The target was S-crystallin SL11 from Ostreidae.

Target sequence: MGKFKLLYFASKGRGQPIRLLLHIAGVDFDDVNVTLKEWKDIKANMPHRKLPVLEVDGNLIPQSGAILRYLGREFGYYGSNNAEKTRIDVISGAVDDIIFLMERLFYNETVEAAKENLKKEMVSWRLEEFLGIMEETLKENHNGDKCFVGDQASLQSCH

Starting minibinder sequence: MSEEEELELIEFIALSILNSRMKIVWLLVIGKDPKKYLRRYKKLVEVVLKYLDGDKEAKKELVEYKKVNEEKLEEESREVDRLVIEYFRRRRR

A model of the two together, with the target as the first chain:
Amino acid sequence: MGKFKLLYFASKGRGQPIRLLLHIAGVDFDDVNVTLKEWKDIKANMPHRKLPVLEVDGNLIPQSGAILRYLGREFGYYGSNNAEKTRIDVISGAVDDIIFLMERLFYNETVEAAKENLKKEMVSWRLEEFLGIMEETLKENHNGDKCFVGDQASLQSCH
Amino acid sequence: MSEEEELELIEFIALSILNSRMKIVWLLVIGKDPKKYLRRYKKLVEVVLKYLDGDKEAKKELVEYKKVNEEKLEEESREVDRLVIEYFRRRRR
């Protein structure tokens, strides 16, 4: 095993699926919790100037989706054939779309802007549509155990 | 309520919505019934929409929601995390 260090805020967010995958795999890692104050100091030095970042043997991997796929490949949690990997990517993409819309809800400078952004999010994402998509995708997968790739839907292989 | 306090409320609401959506996703993935979290999510969305339309009683309700649920939300999230970890470790073995 390489040495793993995860840099992310103390919150769950995009870091939690990575933590879950590492725990599921039984992998030791350094869970480095960055405060918002500390983030202002280090942001310019991070690849893509975003968190999470996974450090593997001194090499920095940005992008939560890439991190999850890297770990899924490394530990056998990214399906076993192209069809399974593709379905994991499709589900991960749908989840990423939800999280992308939600990202604009943090760090607003005014209540007016924050309310406007929240209203846009509540209009643009529909629970019933999402449940329909998930039911269709999971139905096609449940006859063979399937794994997800995404922030909270960790990349995981099924046996 | 100060502007800073109201910004914190909105951020907590956003976090609650995101966490609820992701709990529902994880429960569906591991074949568990998400009905409790679906009901909670729908109720939260209803109150949030009223708040966004200027309803002051909805705002008071959301302030109380934040006060009551800050600690509970974290605990329930840890519970779902444990179920997900156990599910995938068992299938691995």

All structures and binding outcomes described here were computed, and none was measured.

## Candidate 1

Glu11Arg replaced a first-helix binder residue that lay against target Phe106 and hydrogen-bonded to the Tyr107 backbone. For this variant, the predicted strength of binding persisted, and the starting design was retained. Arginine kept the Phe106 contact and bonded to the target's Asn108 backbone instead, suggesting that charge mattered little here.

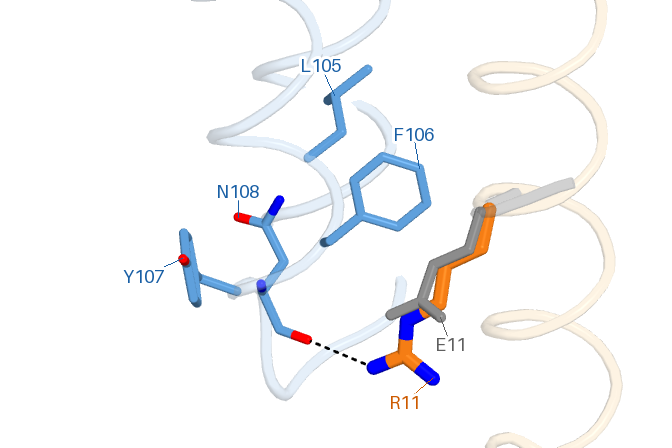
Glu11Arg beside target Phe106, Tyr107 and Asn108, with the old side chain gray, the new one orange and target residues blue. In every panel, a dashed line is a polar contact in that particular model; the description keeps to bonds found in a majority of the models.

## Candidate 2

Glu11Phe put an aromatic ring in place of the same glutamate. With this mutation, engagement with the target was predicted to be preserved, and the starting design stood. Phenylalanine touched target Phe106 without hydrogen bonding, so the bond to Tyr107 appeared dispensable.

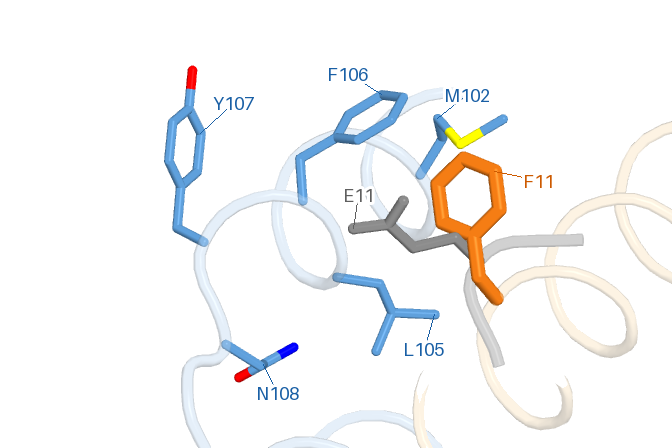
Glu11Phe near target Leu105, Phe106 and Tyr107.

## Candidate 3

Leu15Tyr/Arg89Tyr changed the binder's first and third helices. Leu15 had grazed target Phe106, while Arg89 had contacted target Ile24 and hydrogen-bonded to the His23 backbone. The target was expected to be held about equally tightly, and neither mutation was kept. Tyr15 settled against Phe106, whereas Tyr89 lost the hydrogen bond and only brushed Ile24. The gain and loss may have cancelled.

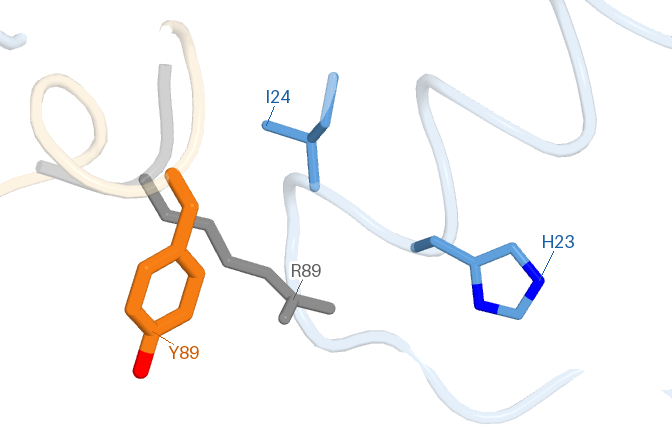
Arg89Tyr beside target His23 and Ile24.

## Candidate 4

In Trp26Phe/Leu52Glu, binder Trp26 had only skimmed target Leu20, while Leu52, in the second helix, had rested on target Lys115, Leu118 and Lys119. The predicted strength of binding shrank, and the pair was discarded. The binder shifted, Phe26 made no lasting contact, and Glu52 kept the lysines but lost Leu118. Binder Glu6 also lost its salt bridge to target Lys115. Position 52 may have needed nonpolar packing more than a complementary charge, although Phe26 could have contributed.

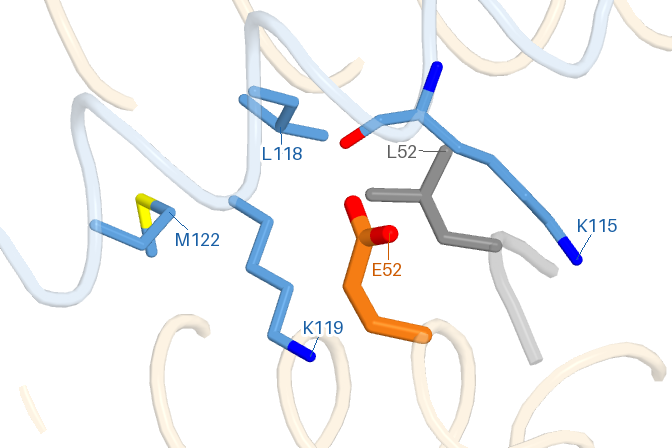
Leu52Glu among target Lys115, Leu118, Lys119 and Met122.

## Candidate 5

Met22Tyr/Arg82Lys replaced a first-helix methionine touching target Val95 and a third-helix arginine with no stable target contact. Modelled engagement was preserved, and the starting design remained in place. Neither new residue held a contact, but the binder moved and its Val29 reached target Leu138, possibly offsetting the loss at Val95.

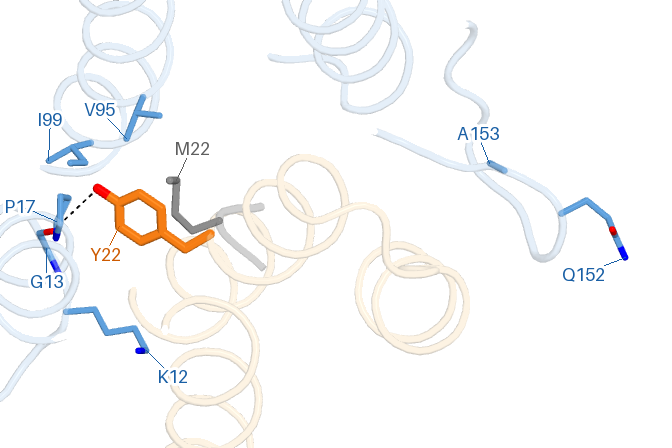
Met22Tyr near target Val95, Ile99 and Ala153.

## Candidate 6

Glu11Ile/Tyr51Asp altered the glutamate beside target Phe106 and Tyr107, and a second-helix tyrosine lying against target Lys115. The target was predicted to be held about as tightly as before, and the pair was not adopted. Ile11 retained the Phe106 contact, Asp51 lost Lys115, and binder Lys59 came near that like-charged lysine. Neither original side chain seemed essential.

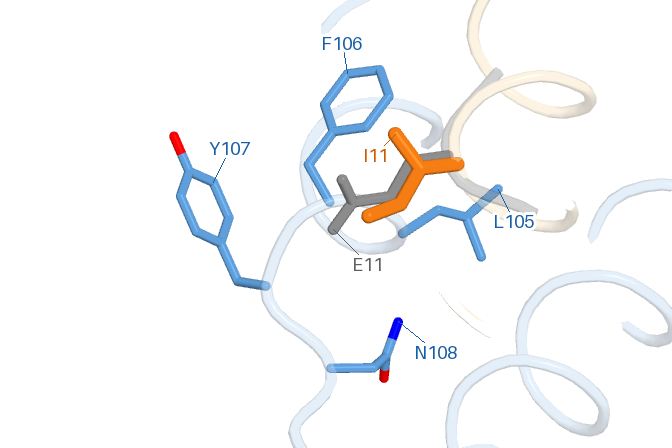
Glu11Ile near target Leu105, Phe106 and Tyr107.

## Candidate 7

Ile85His/Arg92Gln changed the binder's third helix, where Ile85 had covered target Leu20 and Ile24, and Arg92 had lightly touched target Phe75, Gly76 and Tyr77. Computed binding strength fell, and the starting design was kept. In a shifted pose, His85 merely grazed target His23 and Gln92 had no stable partner. Removing a branched hydrocarbon from a hydrophobic patch was the likelier cause, but the mutations were not separated.

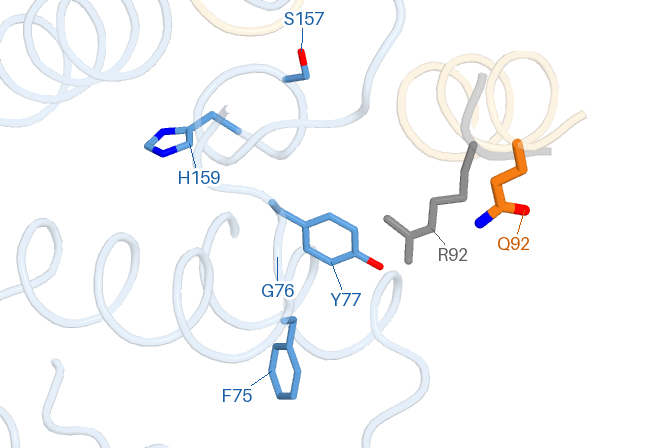
Arg92Gln near target Phe75, Gly76 and Tyr77.

## Candidate 8

Pro34Lys replaced a binder loop residue that had no sustained contact with the target. Engagement was predicted to be enhanced, and this became the best design so far. Lys34 made no stable contact either. Elsewhere, binder Ile24 gained target Leu131, binder Leu28 gained Glu135, and binder Lys42 moved from Leu127 to Glu128, while binder Leu38 and Tyr41 lost Leu131 and Trp125, respectively. Replacing the rigid proline may have let the flanking helices settle differently, though no direct contact explained the gain.

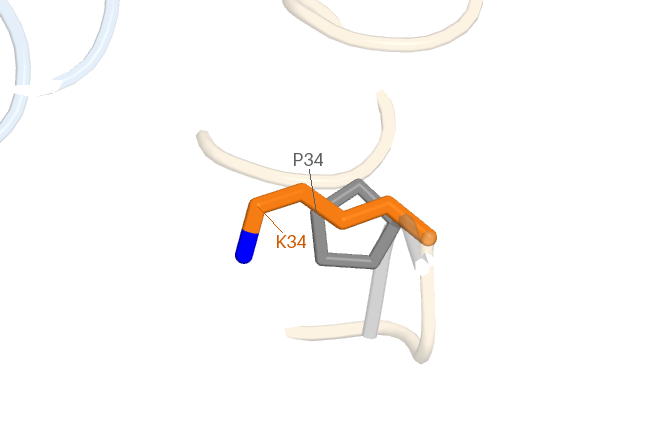
Pro34Lys, with no target residue close enough to be drawn.

## Candidate 9

Glu11Arg was tried on the Lys34 design, where the glutamate still touched target Phe106 and bonded to the Tyr107 backbone. The target was expected to be held about equally tightly, so the mutation was left out. Arg11 lay against Phe106 and hydrogen-bonded to the backbones of target Phe106 and Asn108. As before, exchanging backbone partners brought no evident benefit.

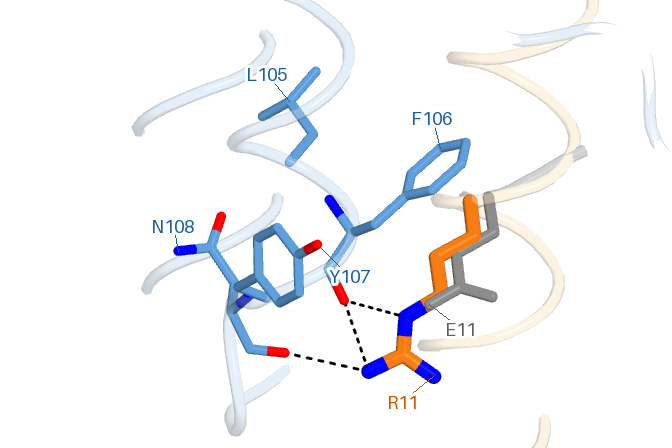
Glu11Arg beside target Phe106, Tyr107 and Asn108.

## Candidate 10

Glu6His/Leu28Asp changed both ends of the binder's first helix. Glu6 had touched target Val111 and formed a salt bridge with Lys115, and Leu28 had rested on target Glu135 and Leu138. Predicted binding strength declined, and both mutations were dropped. His6 kept Val111 but not the salt bridge. Asp28 traded Leu138 for target Leu131 and placed its negative charge near Glu135. The lost attraction and the new repulsion were both plausible causes.

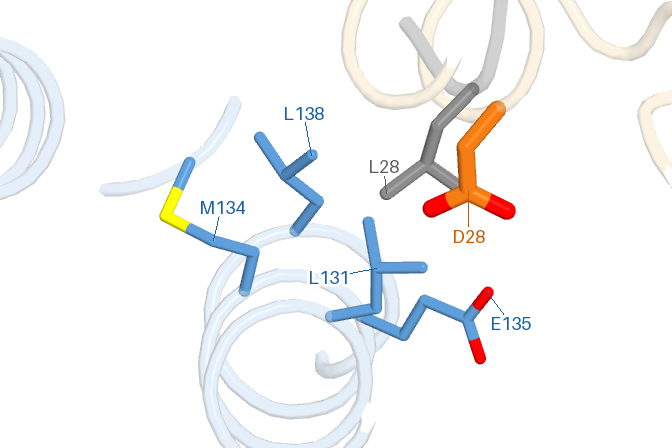
Leu28Asp among target Leu131, Met134, Glu135 and Leu138.

## Candidate 11

In Arg21Glu/Phe88Arg, binder Arg21 had paired with target Glu121 and lain against Trp125, while binder Phe88 had contacted target Ile24. Modelled engagement was severely impaired, and the Lys34 design was retained. In the altered pose, Glu21 sat against target Ile98 and Phe130 with no salt bridge, and binder Ile17 lost target Met102. Arg88 kept target Ile24 and bonded to the His23 backbone. The charge reversal probably weighed most, since it put an acid among hydrophobic residues, but it was not tested alone.

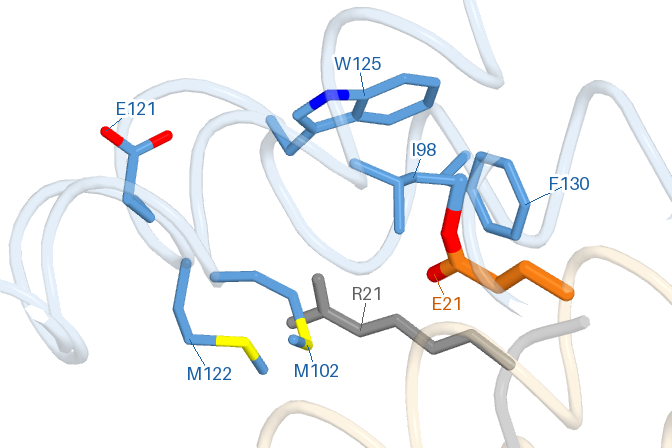
Arg21Glu near target Ile98, Glu121, Trp125 and Phe130.

## Candidate 12

Leu18Trp/Tyr51Asp replaced a first-helix leucine touching target Ile99 and Met102, and the tyrosine beside target Lys115. The target was predicted to be held about as firmly, and the best design so far was unchanged. Trp18 kept both partners and reached target Phe106, but binder Glu11 lost Phe106 and binder Met22 lost target Val95. Asp51 again made no lasting contact. The larger ring seemed to redistribute packing without improving it.

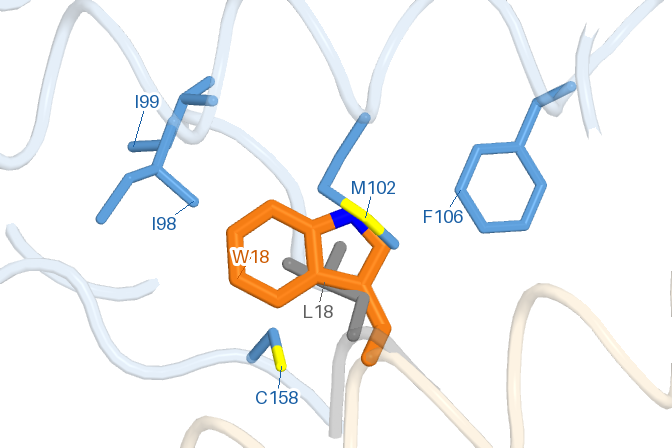
Leu18Trp near target Ile99, Met102 and Phe106.

## Candidate 13

Leu28Glu/Leu52Lys replaced the binder leucines that rested on target Glu135 and Leu138, and on target Lys115, Leu118 and Lys119, respectively. The predicted strength of binding shrank sharply, and the pair was rejected. No reliable binding arrangement emerged, so new contacts could not be assigned. In the earlier pose, each mutation would have removed nonpolar packing and brought like charges together, which may explain the result.

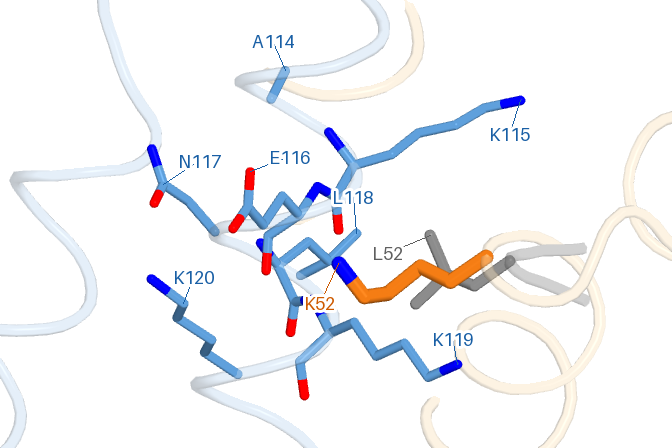
Leu52Lys, with the variant laid onto the earlier design's pose, near target Lys115, Leu118 and Lys119.

## Candidate 14

Val25Lys/Tyr41Leu changed the binder's first and second helices, where Val25 had touched target Phe130 and Tyr41 had touched target Leu127. Engagement was expected to be greatly impaired, and neither mutation was carried forward. The binder shifted, leaving Lys25 at target Ala94 and Leu41 at target Trp125, while its contacts from Ile17 to Met102 and from Ile24 to Leu131 disappeared. A long, charged lysine probably suited the hydrophobic site poorly, although Leu41 may have shared responsibility.

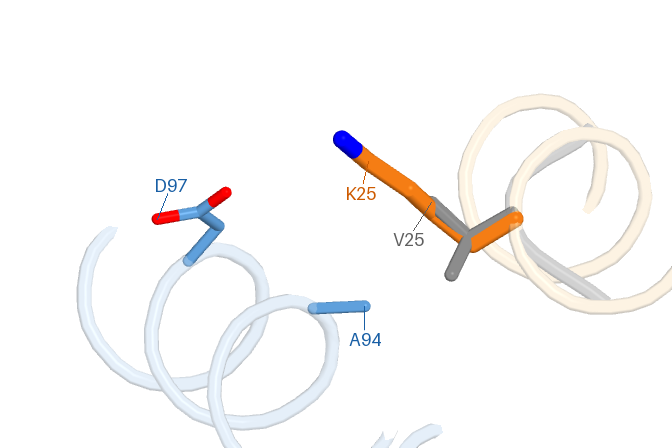
Val25Lys, with the old binder laid onto the new pose, near target Ala94 and Asp97.

## Candidate 15

Leu28Phe/Phe88Asn replaced the binder residues lying on target Glu135 and Leu138, and on target Ile24, respectively. The target was predicted to be held more weakly, and the Lys34 design stood. Phe28 reached target Ile91, Met134, Thr137 and Leu138, but Asn88 had no stable partner, and in the shifted pose binder Ile17 lost target Met102. The bulkier ring may have displaced the first helix, or the small polar asparagine may have weakened the third helix's hold.

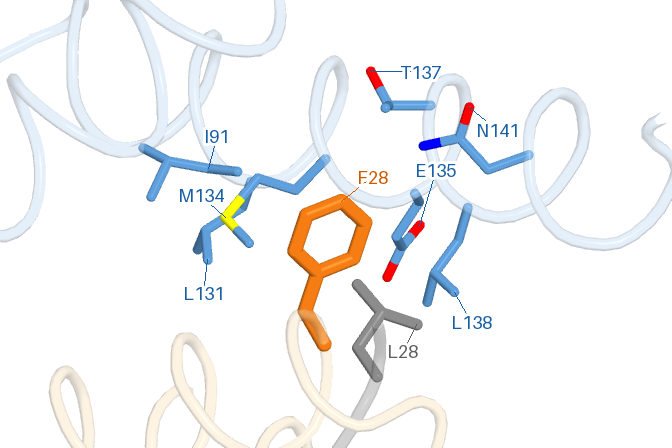
Leu28Phe among target Ile91, Met134, Thr137 and Leu138.

## Candidate 16

In Trp26Arg/Val84Gln, binder Trp26 had rested on target Leu20, and Val84, in the third helix, had grazed target Ile24. Computed binding strength persisted, and the pair was not adopted. Arg26 lay along the target's Val149–Asp151 loop and formed a salt bridge with Asp151, while Gln84 touched target Phe148 and bonded to the Val149 backbone. These gains may have been offset by losing the Leu20 packing and binder Asp81's hydrogen bond to target Gln16.

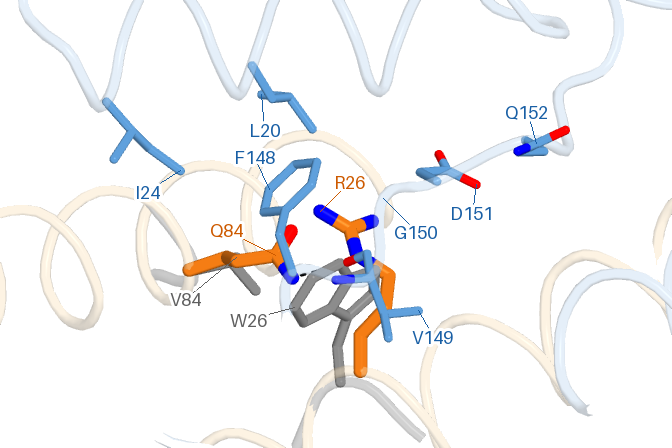
Trp26Arg/Val84Gln near target Leu20, Ile24, Phe148, Val149 and Asp151.

## Candidate 17

Glu11Asp/Val29Ile shortened the binder glutamate beside target Phe106 and Tyr107, and lengthened a first-helix valine that only brushed target Leu138 and Lys146. Predicted engagement was enhanced, and this became the best design so far. Asp11 only skimmed target Leu105 and Phe106, while Ile29 packed against target Met134. Binder Leu15, Met22 and Leu28 gained target Phe106, Ile99 and Leu131, respectively. Given the earlier tolerance at position 11, closer hydrophobic packing through Ile29 was a plausible explanation, but neither mutation was isolated.

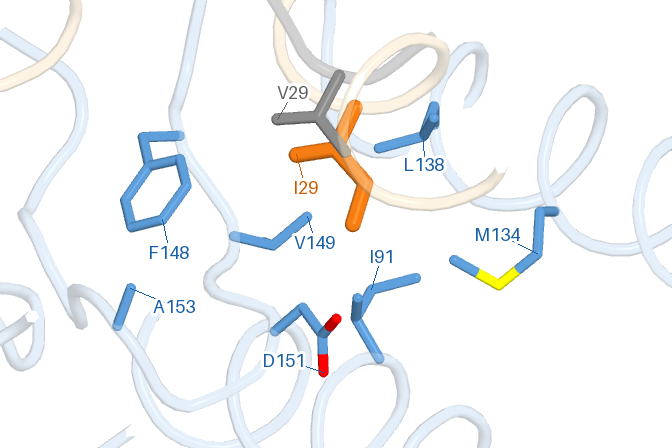
Val29Ile near target Ile91, Met134 and Leu138.

## Candidate 18

Trp26Gly removed a binder side chain that by then lay against target Gly150. The target was expected to be held more weakly, and tryptophan was retained. Gly26 made no stable contact, and binder Arg21 lost target Ile98. Since arginine had been tolerated here alongside Val84Gln, the cost probably reflected the absence of a long side chain or glycine's tendency to loosen helices.

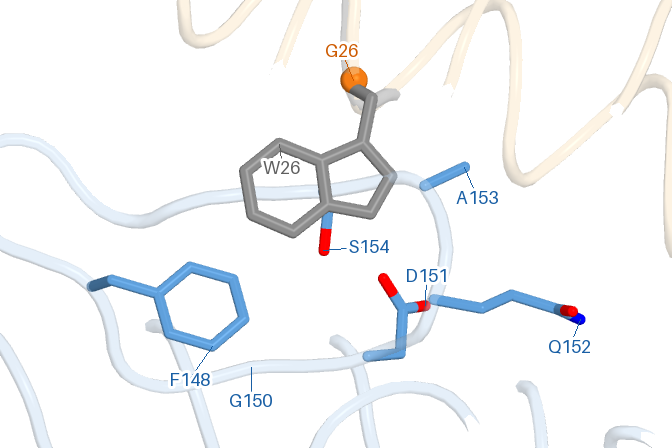
Trp26Gly near target Phe148, Gly150 and Asp151.

## Final design and target preferences

The best design overall was candidate 17, carrying Glu11Asp/Val29Ile/Pro34Lys. It was predicted to bind far better than the starting design, with a confidently modelled interface.

Final sequence: MSEEEELELIDFIALSILNSRMKIVWLLIIGKDKKKYLRRYKKLVEVVLKYLDGDKEAKKELVEYKKVNEEKLEEESREVDRLVIEYFRRRRR

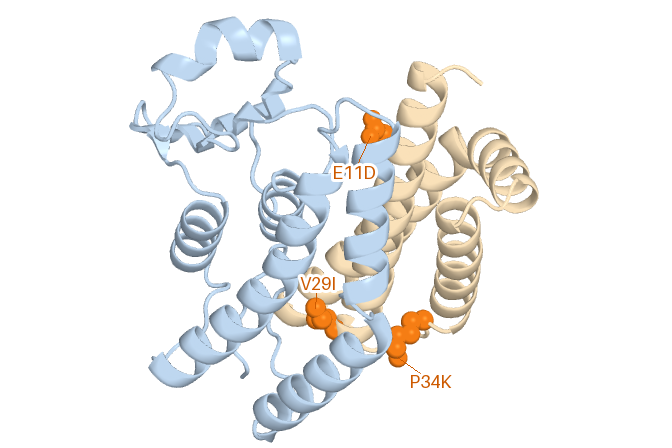
The final complex, with the target pale blue, the binder pale orange and side chains that differ from the start as orange spheres.

The predictions favored a largely nonpolar first helix lying along the target's hydrophobic helical surface. Binder Ala14, Leu15, Ile17, Leu18 and Met22 covered the stretch from target Val95 to Phe106. Binder Ile24, Val25, Leu28 and Ile29 met target Leu127, Phe130, Leu131, Met134 and Leu138, where medium-sized aliphatic side chains fared best. In the other helices, the preferred designs kept binder Leu52 against target Leu118, and binder Ile85 and Phe88 against the target's Leu20–Ile24 patch.

Complementary charges accompanied this packing, notably binder Arg21 with target Glu121, as well as binder Glu6, Lys42, Asp53 and Asp81 with target Lys115, Glu128, Lys119 and Lys12, respectively. Lysine was preferred over proline at binder loop position 34, whereas positions 11 and 51 were permissive. Extra bulk or hydrogen bonds did not reliably help.

The predictions argued against glycine at binder position 26. With less certainty, because these mutations came in pairs, they also disfavored an acid at 21, charges at 25, 28 or 52, and polar replacements at 85 or 88.